Student: The target is a BFN domain-containing protein from an unclassified Candidatus Micrarchaeota archaeon, and the binder is a 63-residue minibinder.

Target sequence: MKLSTEGKPFRIGLDLASTNVPSLVGELRSKKFTGYLALCVKGRSGVEEAQALFDAGKIVACTYEYYKYEVLIEGEPAFKRLINACAAGYGVVDTYSLDEDALHLALVGNERAVFLAGDKPVQPPKVFSAALEEEAKALMEAQREDLLKKYKLANLKQVQK

Starting binder: MSEKEREEERQRRKIKRIRFLQKLLDEDDSLSDEEIQSILKEIQRLKATLTPEAKVELIYGPN

The two are predicted to dock like this:
Amino acid sequence: MKLSTEGKPFRIGLDLASTNVPSLVGELRSKKFTGYLALCVKGRSGVEEAQALFDAGKIVACTYEYYKYEVLIEGEPAFKRLINACAAGYGVVDTYSLDEDALHLALVGNERAVFLAGDKPVQPPKVFSAALEEEAKALMEAQREDLLKKYKLANLKQVQK
Amino acid sequence: MSEKEREEERQRRKIKRIRFLQKLLDEDDSLSDEEIQSILKEIQRLKATLTPEAKVELIYGPN
């Protein structure tokens, strides 16, 4: 997620194994928190990171990154991955507050990450799933093959000219 | 070397260290539970010291 500032630390370095993320999100909602939550986990194939942007306690944007594949997921699909990531065996939760100007700049800079979350609670699955990772990996592979086909087609057209 | 160039070099070294730790978590099957959690915390601590430009480089830059 592109941020103009890091923000102010609110709760930093929380161990995921000892953190009830649904309760934390509920607390952020009741306090009308403005800022972001970062959840960094070890998935099946390495580090994965979710970031959720809060506007007065409401989640308004989310990103999810798979570092191994260099894939960034944005919006509601990223929020689904954040929910799954809460079930990971290893992770760190950080929260940072943002003022209203920094929030506005974040929303403008991350338009594709914006979505309507509603008031649905964060309900993690009982077991961390790699199924969403396999979908992201398949997307990365398909995009790479499509770029290679376009590159080969462009080179063929140059030779025919 | 200017102070701007020294700061840019410090940021590049942090990015390399973060990427090394990420790779370690992906490839090393011998890490204990405590080591895995400690490496994740160190990654987040280092990321908190990056400039906004360096955070973009970490995410979108070449490996």
């Amino acid at each position: 997620m592109k941020l103009s500032t890091e923000g102010k630390p609110f709760r930093i370095g929380l161990d995921l194994a000892s953190t009830n993320v649904p309760s934390l999100v509920g607390e952020l909602r009741s306090k009308k928190f403005t800022g972001y939550l970062a959840l960094c986990v070890k998935g099946r194939s390495g580090v994965e990171e979710a970031q959720a942007l809060f506007d007065a306690g409401k989640i308004v944007a989310c990103t999810y990154e798979y570092y191994k594949y260099e894939v960034l997921i944005e919006g509601e699909p990223a929020f689904k991955r954040l929910i799954n990531a809460c079930a990971a065996g290893y992770g760190v939760v950080d929260t940072y507050s943002l003022d209203e100007d920094a929030l506005h700049l974040a929303l403008v800079g991350n338009e594709r990450a914006v979505f309507l979350a509603g008031d649905k609670p964060v309900q993690p699955p009982k077991v961390f799933s790699a199924a969403l990772e396999e979908e992201a990996k398949a997307l990365m592979e398909a995009q790479r093959e499509d770029l290679l086909k376009k590159y080969k087609l462009a080179n063929l057209k140059q030779v025919q000219k | 070397m200017s102070e701007k160039e020294r700061e840019e070099e410090r940021q590049r070294r942090k990015i390399k260290r973060i990427r090394f730790l990420q790779k370690l978590l992906d490839e090393d099957d011998s890490l204990s539970d405590e080591e895995i959690q400690s490496i994740l915390k160190e990654i987040q601590r280092l990321k908190a010291t990056l400039t906004p430009e360096a955070k973009v480089e970490l995410i979108y830059g070449p490996n």

What is the site like?

Tutor: It is mostly strands, including the target's A38, C40, E49, V92 and D94, with loop residues such as Y90 nearby. The binder meets it with three helices, chiefly the second. All structures and binding effects here are computed, not measured.

Student: If the binder carries I to K at position 59, is binding predicted to get stronger?

Tutor: No, it is predicted to stay about the same. In helix 3, I59 rests against the target's E65, and lysine makes a salt bridge there instead. Exposed charge pairs compete with water, which may limit the benefit. The starting design remains the current lead.

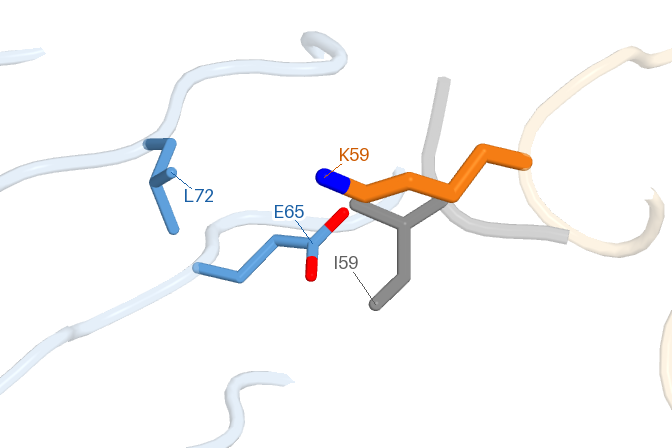
I to K at position 59 beside the target's E65 and L72, with the old side chain gray, the new one orange and target residues blue. Each close-up shows one of several predicted models, with close polar atoms joined by dashes; a bond that most other predictions lack is treated as absent in the text.

Student: After K to Q at position 55, how well is the binder expected to bind?

Tutor: Probably better than before. This helix 3 residue trades a salt bridge with the target's E6 for contact with L3, including a backbone hydrogen bond. A neutral side chain may suit this loop better, though helix 2 contacts also shift. This becomes the current lead.

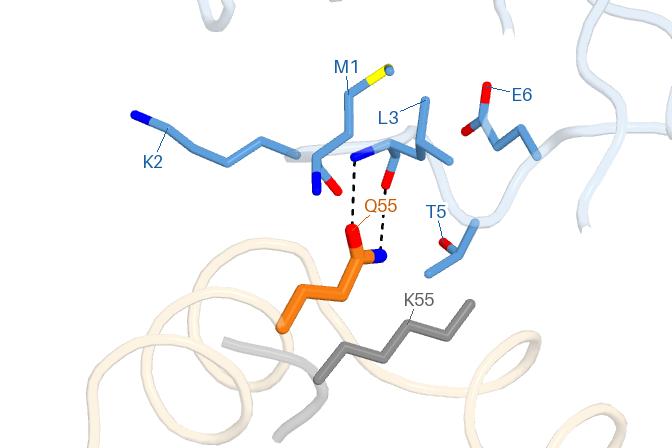
K to Q at position 55, with the target's L3 and E6.

Student: Is R to E at position 19 a predicted improvement over the current lead?

Tutor: No, it is on par. Neither side chain at this helix 1 position makes lasting contact with the target, which probably explains why reversing the charge matters little. R19 stays.

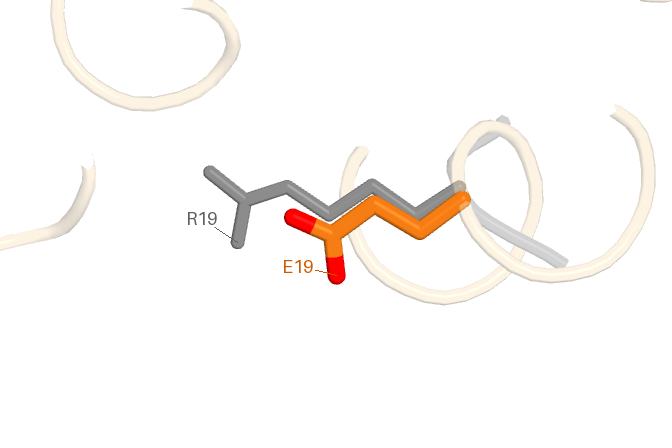
R to E at position 19, with no target residue close enough to draw.

Student: Would L to I at position 40 strengthen binding?

Tutor: No, it is predicted to weaken. L40, in helix 2, nestles against the target's C40, V41 and Y90. Isoleucine gives up V41 and reaches G91 and V92. Its branch near the backbone may fit less comfortably, so L40 stays.

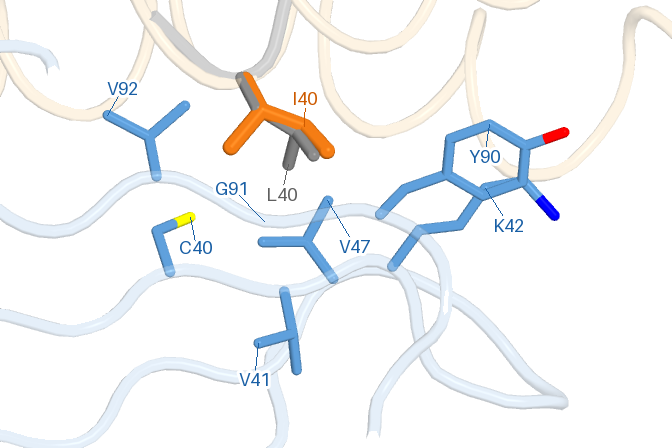
L to I at position 40, with the target's C40, V41, Y90 and V92.

Student: How does the binder fare after I to F at position 36?

Tutor: Probably far less well. I36, also in helix 2, lies against the target's K42 and Y90. Phenylalanine yields no reliable binding arrangement, perhaps because its ring is too bulky there. I36 stays.

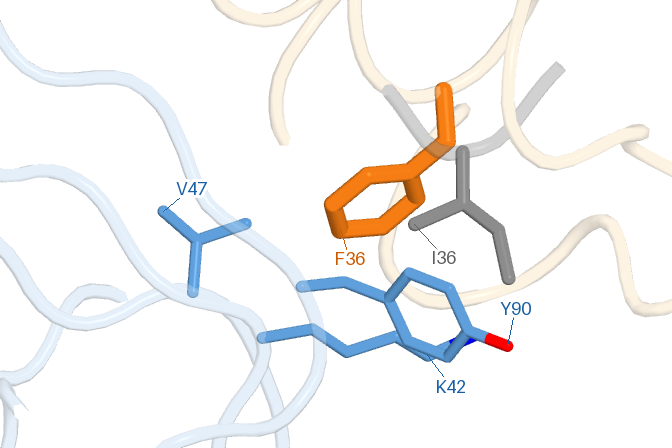
I to F at position 36, with the target's K42 and Y90.

Student: Does Q to N at position 44 improve on the current lead?

Tutor: Yes, it is a predicted improvement. In helix 2, Q44 hydrogen-bonds to the backbone of the target's A38 and V92 and touches C40 and D94. The shorter asparagine keeps the A38 bond and swaps the V92 bond for one to D94, while the binder's I43 gains contact with C40. That closer fit may help. This is now the current lead.

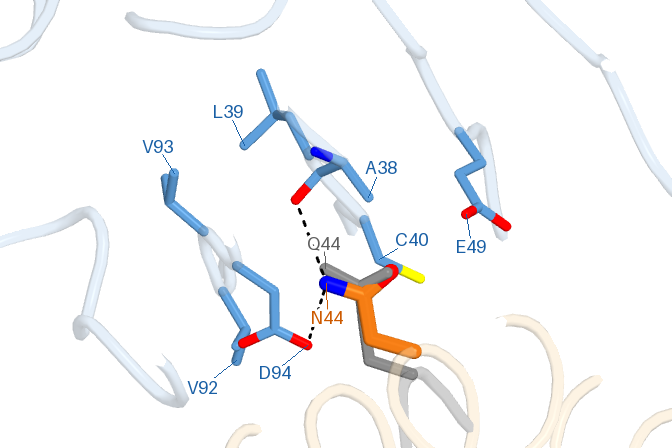
Q to N at position 44, with the target's A38, C40, V92 and D94.

Student: With N to D at position 44, would binding get stronger?

Tutor: No, it is predicted to weaken sharply, with no dependable placement on the target. Aspartate lacks the amide that can donate hydrogen bonds to the target's A38 and D94, and its negative charge probably repels D94 and E49. N44 stays.

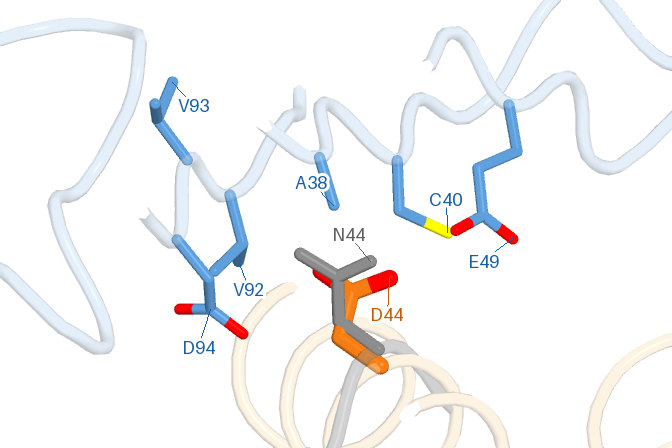
N to D at position 44, overlaid on the earlier design's pose, with the target's A38, E49 and D94.

Student: After P to K at position 52, what binding is expected?

Tutor: Probably weaker than before. P52, in helix 3, touches the target's K2, L3 and S4, while lysine keeps only K2. Binder contacts with Y67 and K68 also drop away. Proline's compact ring may help seat the helix, and it is retained.

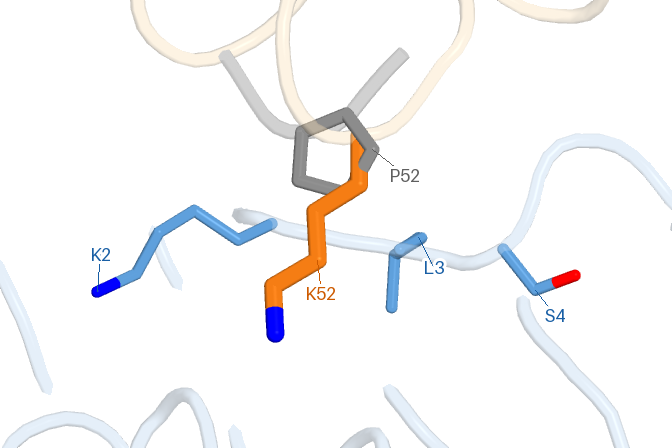
P to K at position 52, with the target's K2, L3 and S4.

Student: Is D to I at position 33 an improvement?

Tutor: No, it is a large predicted step backward. D33, early in helix 2, leans on the target's Y90 and hydrogen-bonds to it. Isoleucine's side chain cannot make that bond, which may be why no convincing complex emerges. D33 stays.

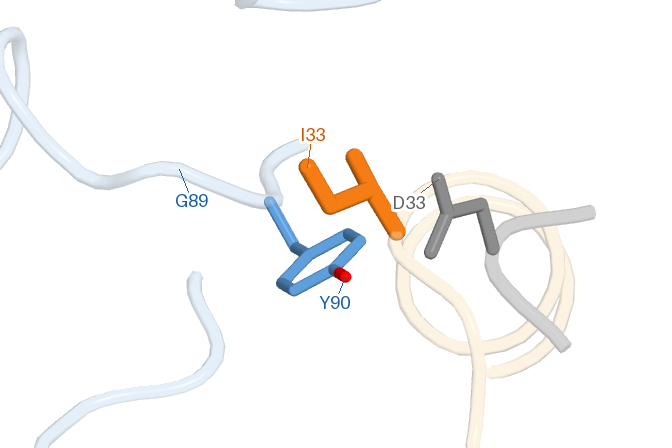
D to I at position 33, overlaid on the earlier design's pose, with the target's G89 and Y90.

Student: With N44 now present, would L to I at position 40 strengthen binding?

Tutor: No, it is predicted to weaken greatly. Leucine touches the target's C40, V41 and Y90, but the isoleucine variant's placement is now uncertain. Both backgrounds favor leucine, suggesting that shape matters even at equal size. L40 stays.

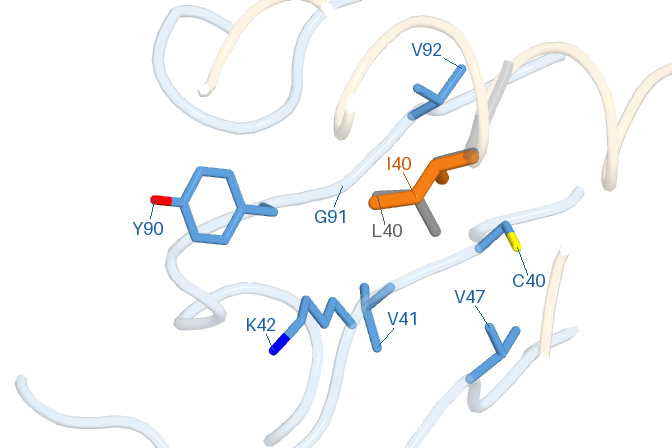
L to I at position 40, overlaid on the earlier design's pose, with the target's C40, V41 and Y90.

Student: How well should the binder bind after N to T at position 44?

Tutor: Probably much less well. Threonine still touches the target's C40 and hydrogen-bonds to D94, but loses the A38 backbone bond and the packing against D94. This short, branched side chain may fill the site poorly. N44 stays.

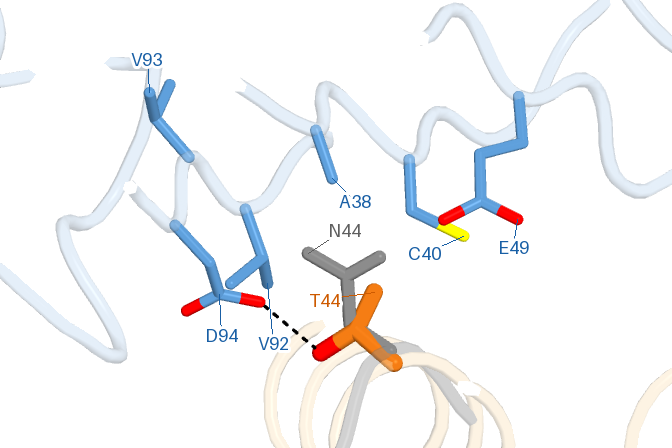
N to T at position 44, with the target's A38, C40 and D94.

Student: Does D to V at position 33 beat the current lead?

Tutor: No, it is a major predicted setback, with no trustworthy bound structure. Like isoleucine, valine is nonpolar and branched near the backbone, so either losing the bond to the target's Y90 or the altered shape could be responsible. D33 stays.

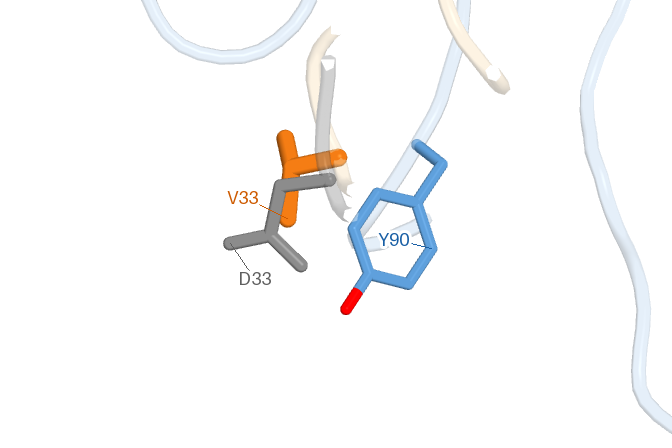
D to V at position 33, with the target's Y90.

Student: If the binder carries N to R at position 44, does binding get stronger?

Tutor: Yes, it is predicted to get much stronger. Arginine gives up the bond to the target's A38 backbone, but lies along A38, C40, V92 and D94 and forms salt bridges with both E49 and D94. Its long stem and broad, positive tip seem to suit this partly nonpolar, partly acidic patch. This becomes the current lead.

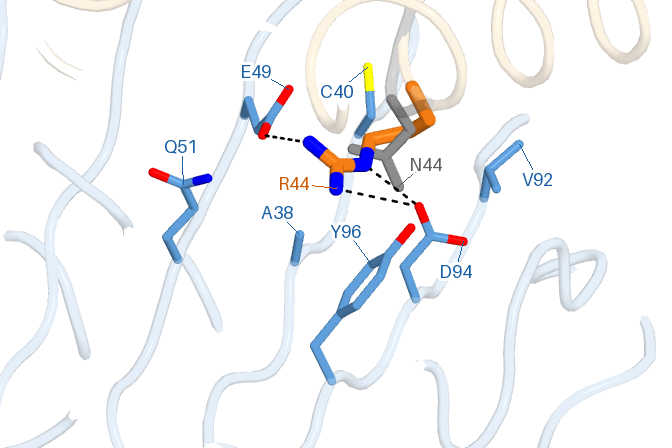
N to R at position 44, with the target's A38, C40, E49, V92 and D94.

Student: After L to Y at position 40, how well does it bind?

Tutor: Probably far less well. Leucine fits against the target's V41 and Y90, while tyrosine leaves no credible docking arrangement. Its larger ring may crowd the site, so L40 stays.

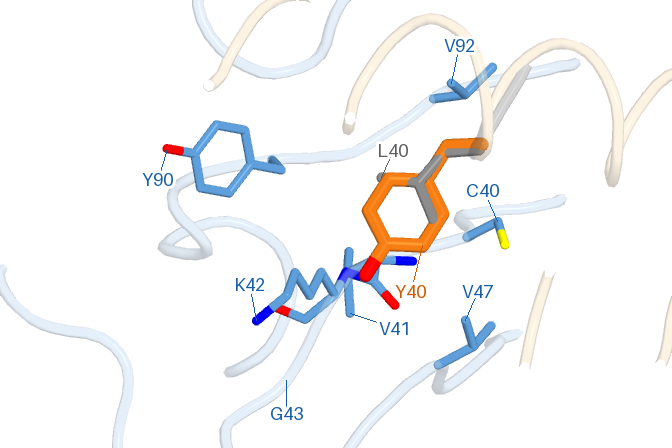
L to Y at position 40, overlaid on the earlier design's pose, with the target's V41 and Y90.

Student: Is R to L at position 44 an improvement?

Tutor: No, it is a predicted step backward. Leucine still covers the target's A38, C40, V92 and D94 and touches E49, but both salt bridges vanish. Packing apparently supplies only part of arginine's benefit. R44 stays.

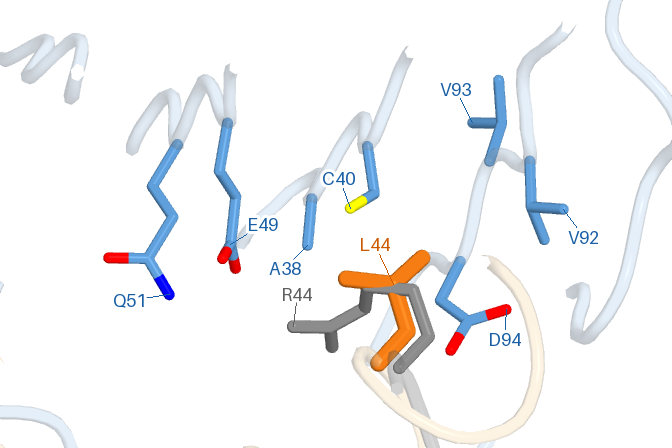
R to L at position 44, with the target's C40, E49, V92 and D94.

Student: Would R to H at position 44 strengthen binding?

Tutor: No, it is predicted to weaken greatly. Histidine touches the target's A38, C40, V92 and D94, but a hydrogen bond to D94 replaces the salt bridges. Its usually neutral ring probably serves the acids poorly, though the contacts do not explain why it does worse than leucine. R44 stays.

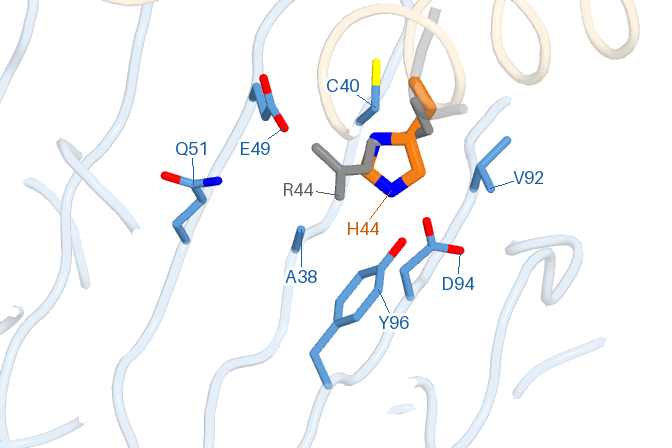
R to H at position 44, with the target's C40, E49 and D94.

Student: What binding is expected after Q to F at position 55?

Tutor: Probably about the same as before. The bond to the target's L3 backbone goes, and the ring settles against M1, K2 and L72. The new packing may offset the lost bond. Q55 stays.

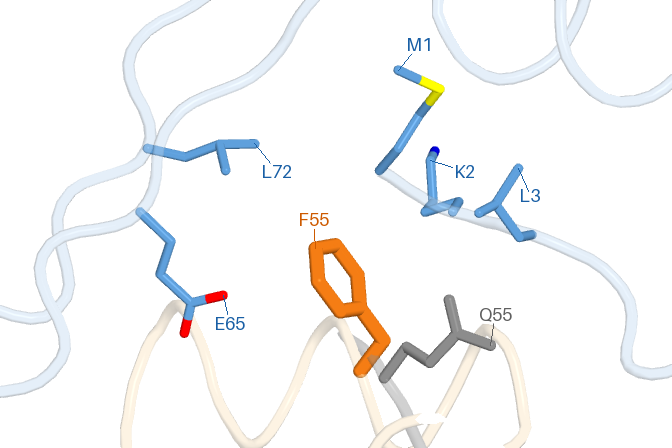
Q to F at position 55, with the target's M1, K2, L3 and L72.

Student: Does R to K at position 44 improve on the current lead?

Tutor: No, it is a large predicted step backward, and the variant cannot be placed with confidence. Positive charge alone seems insufficient. Lysine's smaller tip may be unable to span the target's E49 and D94 as arginine's does. R44 stays.

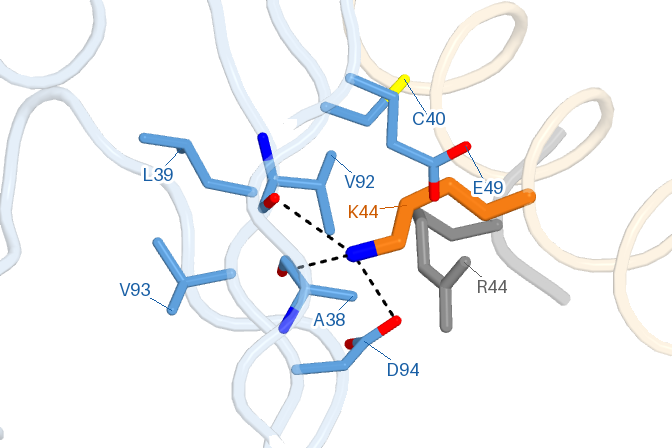
R to K at position 44, with the target's C40, E49 and D94.

Student: Which design is best overall?

Tutor: The one with K to Q at position 55 and Q to R at position 44, the latter by way of asparagine. It is predicted to bind far better than the start, with a confidently modelled interface.

Its sequence: MSEKEREEERQRRKIKRIRFLQKLLDEDDSLSDEEIQSILKEIRRLKATLTPEAQVELIYGPN

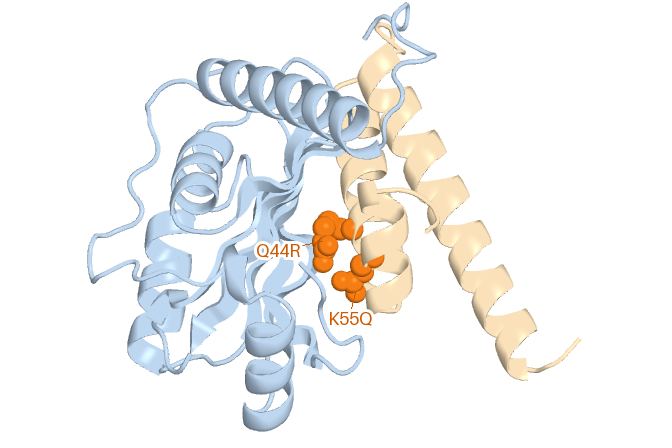
The whole final complex, with the target pale blue, the binder pale orange and side chains that differ from the start as orange spheres.

Student: What does this target want from a binder?

Tutor: The predictions favor an interface carried by helix 2, with arginine at position 44 lying across the target's A38, C40 and V92 and pairing with E49 and D94. They favor leucine at 40 and isoleucine at 36 for aliphatic packing around the target's Y90, and aspartate at 33 to hydrogen-bond to it. The binder's K47 also pairs with the target's E49 and E65, though no trial tests it.

In helix 3, the predictions prefer proline over lysine at 52 and a neutral glutamine or phenylalanine at 55, while 59 accepts isoleucine or lysine. They argue against aromatic rings at 36 and 40, isoleucine at 40, branched nonpolar residues at 33, and replacing arginine at 44, even with lysine.